Researcher: The target is acylphosphatase from Actinomycetes: MSTVHVHVIVRGRVQGVGFRWFTQSAAESLGVAGTVRNCADGTVKAELEGPEEDVDSVVAMLHRGPGMSRVDGVETMPAAVTGMSGFRVTG

The starting antibody Fv, numbered sequentially along each chain, is: VH: DVHLQESGPGLVKPSQSLSLTCYVTGYSISEGGIWTWIRQFPGNKLEWMGYIISDIFDAYNPSLKNRISITRDTSKNQFFLKLNSVTAEDTASYYCAALMTEPKKKTAYWGQGTTLTVSS VL: QIVLTQSPAIMSASPGEKVTLTCSASSTVSSRKFYWYQQKPGSSPKLWIYSLSNLASGVPARFSGSGSGTSYSLTISSLEAEDGASYFCHQFPIDQSTFGGGTKLEIK

Predicted structure:
């Protein structure tokens, strides 16, 4: 199974609605490492690293998001694998 | 080791609700995994019914939408299936299953199955 | 929704033969979300091949999985008597999943 790392940008009404907790729970439940944070521009940004199918599954869950969110878009950009472990909320 | 075991009534009358329990030992259901119900009809056809991931995500077979729910109780380390308005077409063997993702492998655990008959 | 079709429903083969079981999807599926299960009579299904081509723990090396797009296969390079079972293909995107109808492999 190939390991991938993606940068993720989530746009919409995604801050103040439990999005970071949702992302952490999704990643931990699927064994995906990385980080998530709120950004000053109103987006949520994440780093996801793990098996490609599991990273894809986390990304698919982000398109739905927690019940109080409105997700207008999810962008992913490939990046080099860095050997992340665990999942953290960083901001 | 992880072990799953189904428990339920065996027989249900048409129009009633089916309730099944999956007892999980050897792993805390709060720590991850995909917690799934699958049924197998007479004639051996398999049908996934749905699953939950923690308390944040669920997915259900569209053919069962509106009459199925899957829930959990982490204090008992159990998860549940409820299927409303059953008919004879719901007669099947019912399995609970878990898919666990580890960094370099996937492992699946299945219960032994429990047969449900819908009959008046 | 994606339909997985396995043909034939019943197949017979002798020990030592190469056996290929096929599974066709009604539209393109992700090969990394493609799985196979083995089930013997009286037992629950077991995960056999995951993420297209990875053998589950304890699965003999004579088994392999392959495919892409709409066409997938499980191959047994040299059949053993113990391989008699039903085999089900399974695709598992995060928001739904489907099983094929299965192929019962009978040992002559």
């Amino acid at each position: 199974m190939s390991t991938v790392h993606v940068h993720v940008i989530v746009r919409g009404r995604v801050q103040g609605v439990g999005f970071r907790w949702f992302t952490q729970s999704a990643a931990e439940s699927l064994g995906v490492a990385g980080t998530v944070r709120n950004c000053a521009d109103g987006t949520v940004k994440a780093e996801l690293e793990g098996p490609e199918e599991d990273v894809d599954s986390v990304v698919a869950m982000l398109h739905r998001g927690p019940g109080m969110s409105r997700v207008d878009g999810v962008e992913t950009m490939p990046a080099a694998v860095t050997g992340m472990s665990g999942f953290r909320v960083t901001g | 080791d992880v072990h799953l075991q189904e428990s339920g009534p065996g027989l249900v009358k048409p129009s009633q609700s089916l309730s099944l329990t999956c007892y999980v030992t050897g792993y805390s259901i709060s720590e991850g995994g995909i917690w799934t119900w699958i049924r197998q009809f007479p004639g051996n056809k398999l049908e996934w019914m749905g699953y939950i991931i923690s308390d944040i995500f669920d997915a259900y077979n569209p053919s069962l939408k509106n009459r199925i729910s899957i829930t959990r109780d982490t204090s008992k380390n159990q998860f549940f299936l409820k299927l409303n308005s059953v008919t004879a077409e719901d007669t099947a063997s019912y399995y609970c299953a878990a898919l666990m993702t580890e960094p370099k492998k996937k492992t699946a655990y299945w219960g032994q199955g429990t047969t449900l008959t819908v009959s008046s | 929704q994606i339909v997985l079709t396995q043909s034939p429903a019943i197949m017979s083969a002798s020990p030592g033969e190469k056996v290929t079981l096929t599974c066709s999807a009604s539209s393109t599926v992700s090969s990394r979300k493609f799985y196979w299960y083995q089930q013997k009579p009286g037992s629950s299904p077991k995960l056999w091949i995951y993420s297209l081509s990875n053998l589950a723990s304890g699965v003999p090396a004579r088994f392999s999985g392959s495919g892409s797009g709409t066409s997938y296969s499980l191959t047994i390079s040299s059949l053993e008597a113990e391989d008699g079972a039903s085999y089900f293909c399974h695709q598992f995107p995060i928001d739904q999943s489907t099983f094929g109808g299965g192929t019962k492999l009978e040992i002559k």

Modeller: All structures and binding effects here are computed predictions, not measurements.

Researcher: What does heavy Gly33Arg/Phe57Arg with light Ser51Thr do? Gly33 shares a backbone hydrogen bond with target Ser29, Phe57 rests against target Met61 and Arg64, and Ser51 hydrogen-bonds to target Glu53.

Modeller: The modelled interaction gets much weaker, so the start remains the parent sequence. No reliable pose emerges. Heavy Arg57 might repel target Arg64, but the substitutions cannot be judged separately.

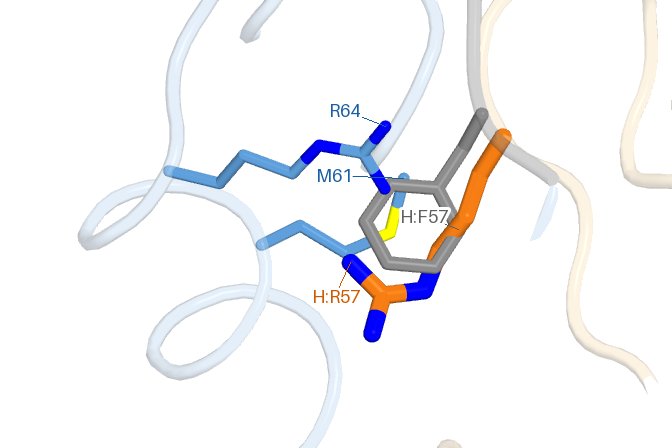
Heavy Phe57Arg near target Met61 and Arg64, with the old side chain gray, the new one orange and target residues blue. These views use one predicted model apiece and draw its polar contacts as dashes; the text goes by what most predictions agree on, which may be fewer bonds.

Researcher: And heavy Ser54Asp with light Arg32Leu/Tyr50Trp? Ser54 grazes target Ser29, Arg32 grazes target Glu53, and Tyr50 lies against target Met1.

Modeller: Predicted binding is about the same, and the parent sequence stays. Light Trp50 keeps the target Met1 contact, light Leu32 meets target Met1 and Glu52, and heavy Asp54 remains peripheral. Light Ile94 loses target Ser57, perhaps offsetting any gain.

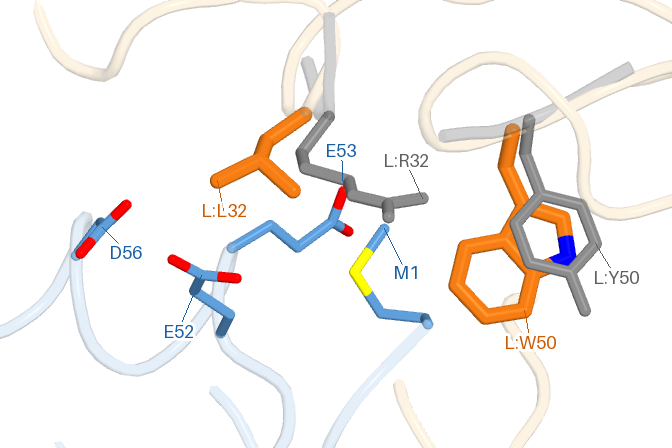
Light Arg32Leu/Tyr50Trp with target Met1, Glu52, Glu53 and Asp56.

Researcher: How about heavy Gly32Asp/Ile53Leu/Asp58Leu? Gly32 brushes target Ser29, Ile53 contacts target Met61, and Asp58 holds target Arg64 by a salt bridge and a backbone hydrogen bond.

Modeller: This is expected to be a far weaker binder, with no dependable placement. Removing the charge partner of target Arg64 may contribute.

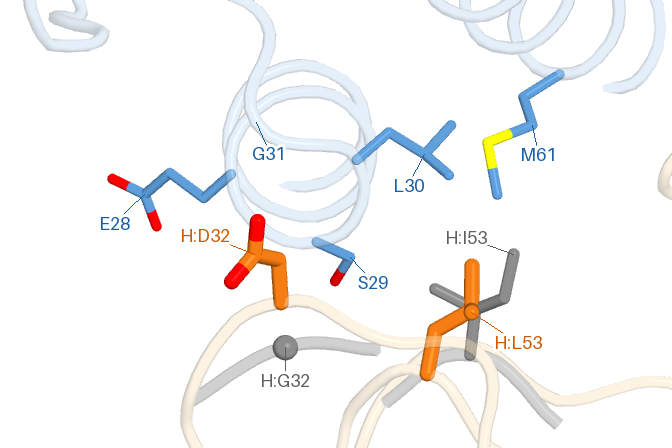
Heavy Gly32Asp/Ile53Leu with target Ser29, Leu30 and Met61.

Researcher: Take heavy Phe57Leu with light Arg32His/Ser51His. The heavy ring touches target Met61 and Arg64, and both light residues sit by target Glu53.

Modeller: That is predicted to weaken binding greatly. The geometry is uncertain, so the loss of aromatic packing is only a possible cause.

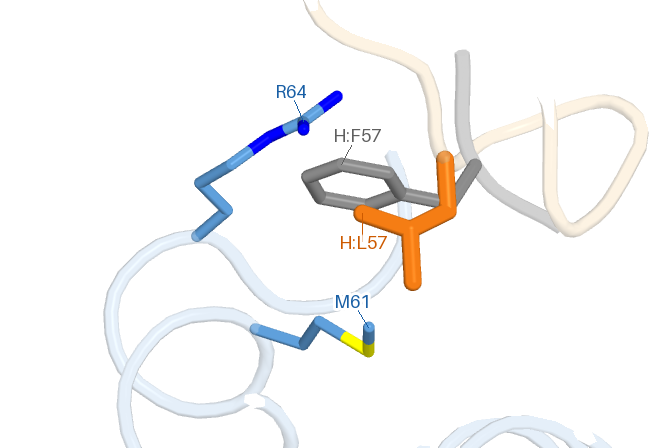
Heavy Phe57Leu with target Met61 and Arg64.

Researcher: What about light Lys33Asn/Ser51Thr/Ile94Leu? Lys33 hydrogen-bonds to the target's Ser57 and Glu53 backbone, Ser51 bonds to that glutamate, and Ile94 covers target Ser57, Ala60 and Met61.

Modeller: It is far less likely to bind, by the model, and has no trustworthy pose. Asparagine may be too short to replace lysine's bonds to this helix.

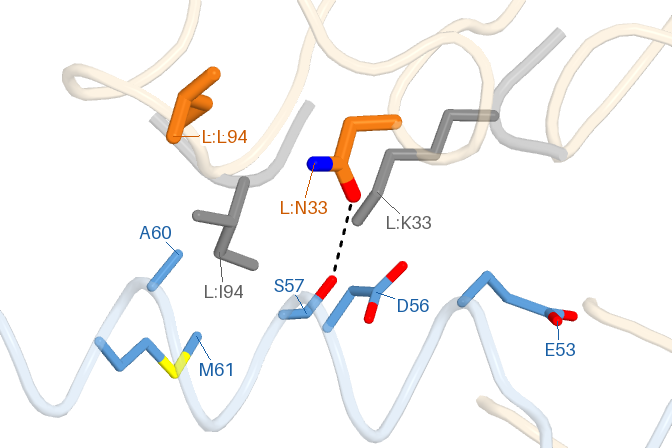
Light Lys33Asn/Ile94Leu with target Glu53, Ser57, Ala60 and Met61.

Researcher: The next step is heavy Ile34Phe/Phe57Ile/Thr101Phe, at residues touching target Leu30, Met61 and Arg64, and Asp54, respectively.

Modeller: Predicted binding weakens sharply, and no convincing complex forms. Two new rings might crowd the interface while a useful one disappears.

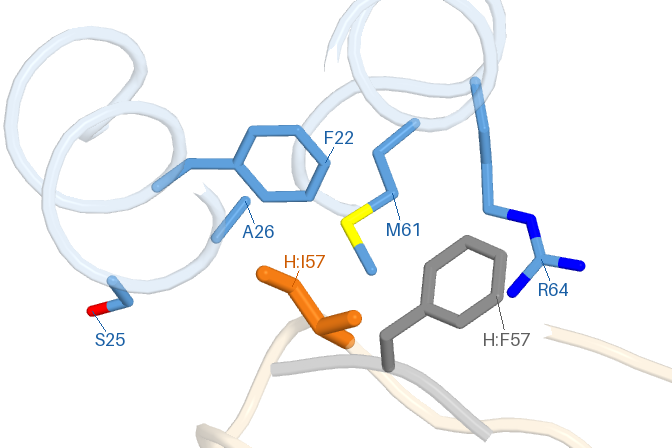
Heavy Phe57Ile with target Phe22, Met61 and Arg64.

Researcher: And heavy Gly32Phe/Thr101Ser with light Ser51Glu? Gly32 skims target Ser29, Thr101 meets target Asp54, and Ser51 bonds to target Glu53.

Modeller: The expectation is a much weaker binder, with its placement unresolved. Light Glu51 could bring a negative charge against target Glu53, where a hydroxyl is a more natural partner.

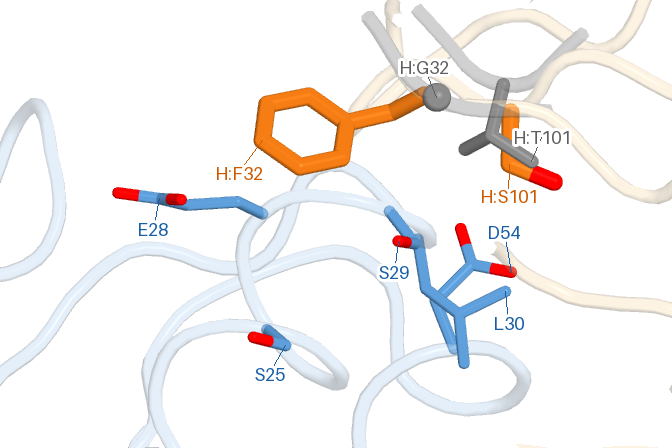
Heavy Gly32Phe/Thr101Ser overlaid on the parent pose, with target Ser29, Leu30 and Asp54.

Researcher: What follows from heavy Pro103Asn/Lys104Leu with light Lys33Arg? Neither CDR-H3 residue has a stable target contact, while Lys33 bonds to target Glu53 and Ser57.

Modeller: The modelled interaction gets much stronger, and this becomes the parent sequence. Heavy Leu104 nestles against target Met1, Ser2 and Pro51, with a backbone hydrogen bond to that methionine. Heavy Thr101 gains target Pro51, and light Arg32 gains target Asp56. Heavy Asn103 stays free, light Tyr50 loosens from target Met1, and light Arg33 touches target Glu53 without lysine's hydrogen bonds. Leucine's nonpolar fit against these loops is a plausible reason, though it is not isolated.

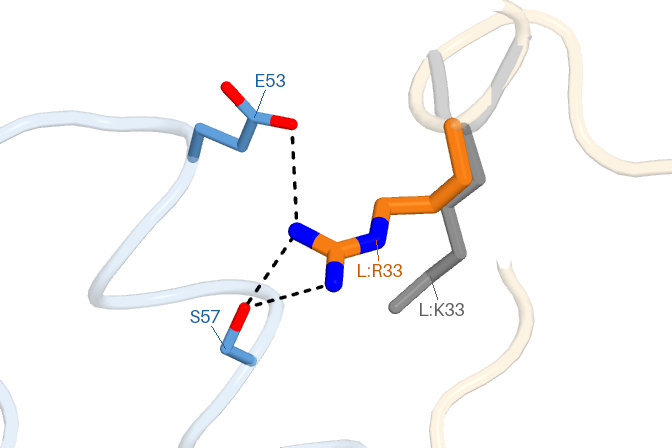
Light Lys33Arg with target Glu53 and Ser57, the old binder overlaid on the new pose.

Researcher: From there, what about heavy Gly32Ser/Thr101His with light Ser51His? Thr101 now contacts target Met1 and Pro51 and hydrogen-bonds to target Asp54. Gly32 still grazes target Ser29, and Ser51 bonds to target Glu53.

Modeller: Binding is much less likely, by the model, and no clear pose appears. Histidines may be too bulky where small hydroxyl residues meet the target's acids.

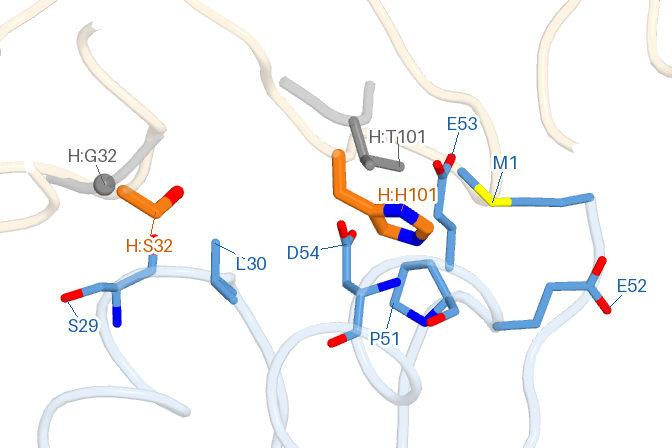
Heavy Gly32Ser/Thr101His overlaid on the parent pose, with target Met1, Ser29, Pro51 and Asp54.

Researcher: Consider heavy Phe57Tyr/Thr101Ile with light Tyr50Leu. Phe57 contacts target Phe22, Met61 and Arg64, Thr101 bonds to target Asp54, and Tyr50 just reaches target Met1.

Modeller: These are predicted to weaken binding substantially. The pose shifts: heavy Tyr57 adds target Gly65, heavy Ile101 moves to target Leu30 and Gly31, and light Leu50 disengages. Heavy Ile56 trades target Ser25 and Ala26 for Pro66. Losing that helix packing and threonine's hydrogen bond probably outweighs the gains.

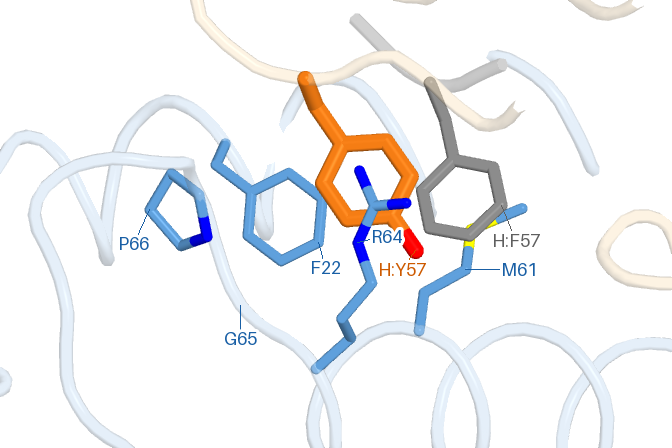
Heavy Phe57Tyr with target Phe22, Met61, Arg64, Gly65 and Pro66.

Researcher: And heavy Ala59Leu with light Tyr35Asn/Ser51His? Ala59 brushes target Arg64, and both light residues hydrogen-bond to target Glu53.

Modeller: The modelled interaction is far weaker, without a credible pose. Disturbing two partners of the same glutamate may be costly.

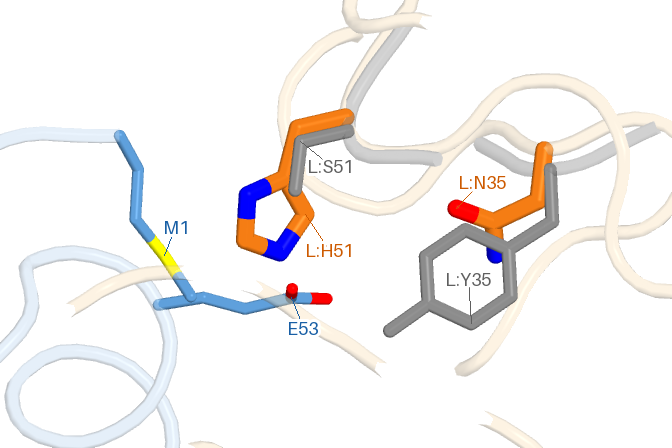
Light Tyr35Asn/Ser51His overlaid on the parent pose, with target Met1 and Glu53.

Researcher: How does heavy Phe57Trp/Asp58Glu with light Arg32Asp fare? Phe57 lies on target Phe22, Met61 and Arg64, Asp58's backbone bonds to that arginine, and Arg32 pairs with target Asp56.

Modeller: It is expected to be a much weaker binder. Heavy Trp57 lacks the target Phe22 contact, heavy Glu58 disengages, and heavy Ile53 loses target Met61. Light Asp32 sits near target Glu52, suggesting that repulsion replaces a salt bridge.

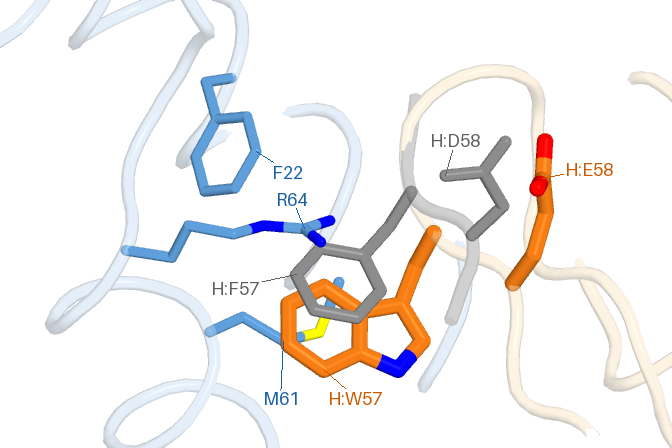
Heavy Phe57Trp/Asp58Glu with target Phe22, Met61 and Arg64.

Researcher: What of heavy Ile53Thr/Ala59Ser/Leu104Val? Ile53 touches target Met61, Ala59 skims target Arg64, and Leu104 covers target Met1, Ser2 and Pro51.

Modeller: Predicted binding falls steeply, and the arrangement is uncertain. Valine's shorter reach and threonine's polarity could both erode nonpolar packing.

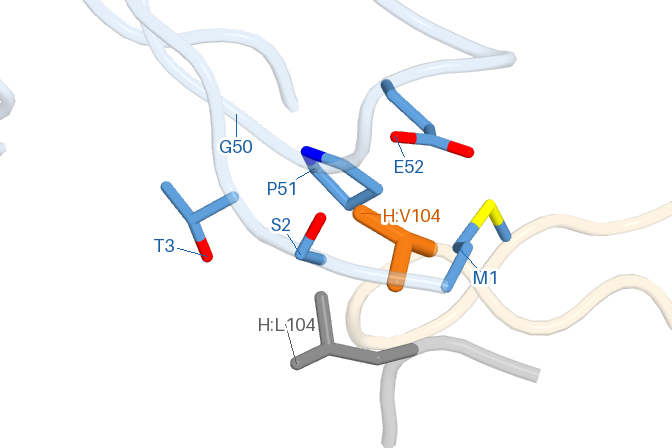
Heavy Leu104Val overlaid on the parent pose, with target Met1, Ser2 and Pro51.

Researcher: And heavy Leu104Ala with light Tyr35Lys/Ser51Leu? That changes the leucine on the target's N-terminus and two hydrogen-bond partners of target Glu53.

Modeller: By the model, it is far less likely to bind. Heavy Ala104 makes no lasting contact, while light Lys35 forms a salt bridge with target Glu53 and light Leu51 leans on it. The new charge pair apparently cannot repay the lost packing and hydrogen bonds.

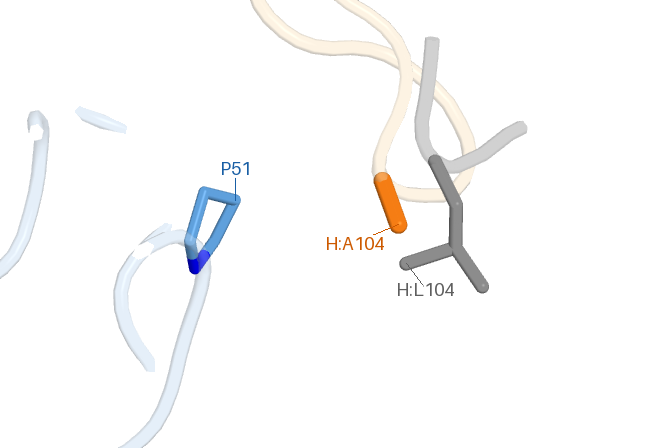
Heavy Leu104Ala with target Pro51, the old binder overlaid on the new pose.

Researcher: What about heavy Phe57Trp/Glu102Gly with light Asp95Glu? Phe57 contacts target Phe22, Met61 and Arg64, Glu102 has no regular partner, and Asp95 grazes target Arg64.

Modeller: This step is predicted to strengthen binding, and all three substitutions enter the parent sequence. Heavy Trp57 keeps the ring's contacts, and the longer light Glu95 forms a salt bridge with target Arg64. Heavy Gly102 bonds through its backbone to target Leu30 and Asp54, while heavy Thr101 leaves target Pro51 and Asp54 for the backbone of target Ser29 and Leu30. Glycine may let the loop settle closer by removing a charge near the target's acids. Tryptophan also appears in an earlier setback, so its own value is unclear.

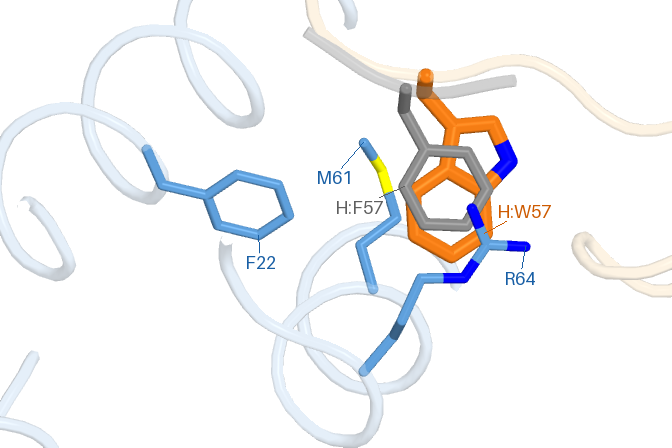
Heavy Phe57Trp with target Phe22, Met61 and Arg64.

Researcher: Then heavy Gly32Arg/Ser54Gly with light Arg32Asn? Both heavy residues brush target Ser29, Ser54 also skims target Ser25, and light Arg32 forms salt bridges with target Glu52 and Asp56.

Modeller: It is expected to be a stronger binder and becomes the parent sequence. Heavy Arg32 lies against target Leu30 and Gly31, heavy Gly54 stays marginal, and heavy Ile53 gains target Ser29. Light Asn32 hydrogen-bonds to target Asp56. The added packing may outweigh the lost salt bridges.

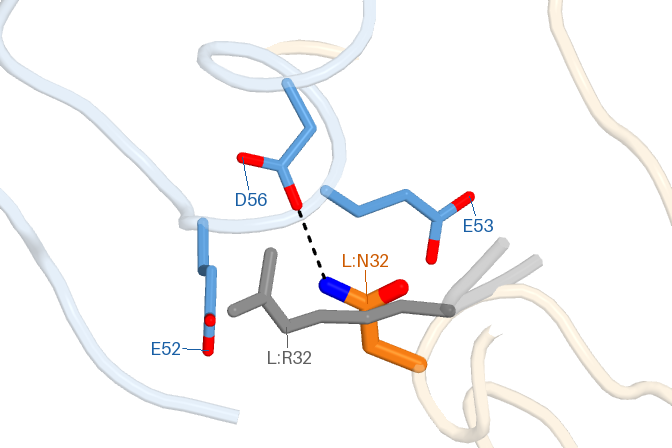
Light Arg32Asn with target Glu52, Glu53 and Asp56.

Researcher: And heavy Gly102Ile/Lys106Phe with light Ile94Ser? Gly102 bonds to target Leu30 and Asp54, Lys106 touches target Met1 and pairs with that aspartate, and Ile94 contacts target Ser57 and Ala60.

Modeller: The modelled interaction gets much weaker. Heavy Ile102 disengages, and heavy Thr101 returns from target Leu30 to Met1, Pro51 and Asp54. Heavy Phe106 rests on target Glu53, and light Ser94 retains only target Ala60. The missing backbone bonds and salt bridge are likely contributors.

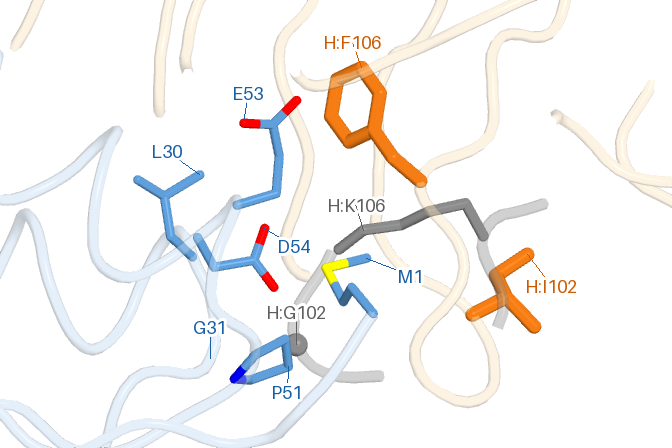
Heavy Gly102Ile/Lys106Phe with target Met1, Leu30, Glu53 and Asp54.

Researcher: Which design is best overall?

Modeller: The one carrying heavy Gly32Arg/Ser54Gly/Phe57Trp/Glu102Gly/Pro103Asn/Lys104Leu and light Arg32Asn/Lys33Arg/Asp95Glu, which is predicted to bind far more strongly than the start: VH: DVHLQESGPGLVKPSQSLSLTCYVTGYSISERGIWTWIRQFPGNKLEWMGYIIGDIWDAYNPSLKNRISITRDTSKNQFFLKLNSVTAEDTASYYCAALMTGNLKKTAYWGQGTTLTVSS VL: QIVLTQSPAIMSASPGEKVTLTCSASSTVSSNRFYWYQQKPGSSPKLWIYSLSNLASGVPARFSGSGSGTSYSLTISSLEAEDGASYFCHQFPIEQSTFGGGTKLEIK

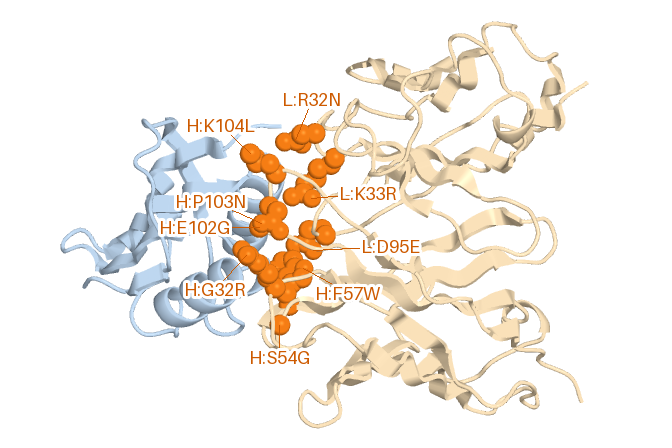
The final complex, with the target pale blue, the binder pale orange and side chains that differ from the start as orange spheres.

Researcher: What does this target want from a binder?

Modeller: The predictions favor nonpolar packing: heavy Leu104 on target Met1 and Pro51, phenylalanine or tryptophan at heavy 57 against target Phe22, Met61 and Arg64, and isoleucines at heavy 34, 53 and 56 and light 94 along the helices. Around target Ser29 and Leu30, they favor heavy Gly33 and Gly102 for backbone bonds, flanked by heavy Arg32 and Thr101.

The target's charges call for polar partners: light Tyr35 and Ser51 for target Glu53, heavy Lys106 for target Asp54, and light Glu95 and the heavy Asp58 backbone for target Arg64.

The predictions argue against shrinking heavy 104, removing the ring at heavy 57, enlarging heavy 101 or 102, replacing light Ser51, or placing acids beside target Glu52 and Glu53. Because every step combines substitutions, each of these preferences remains an inference.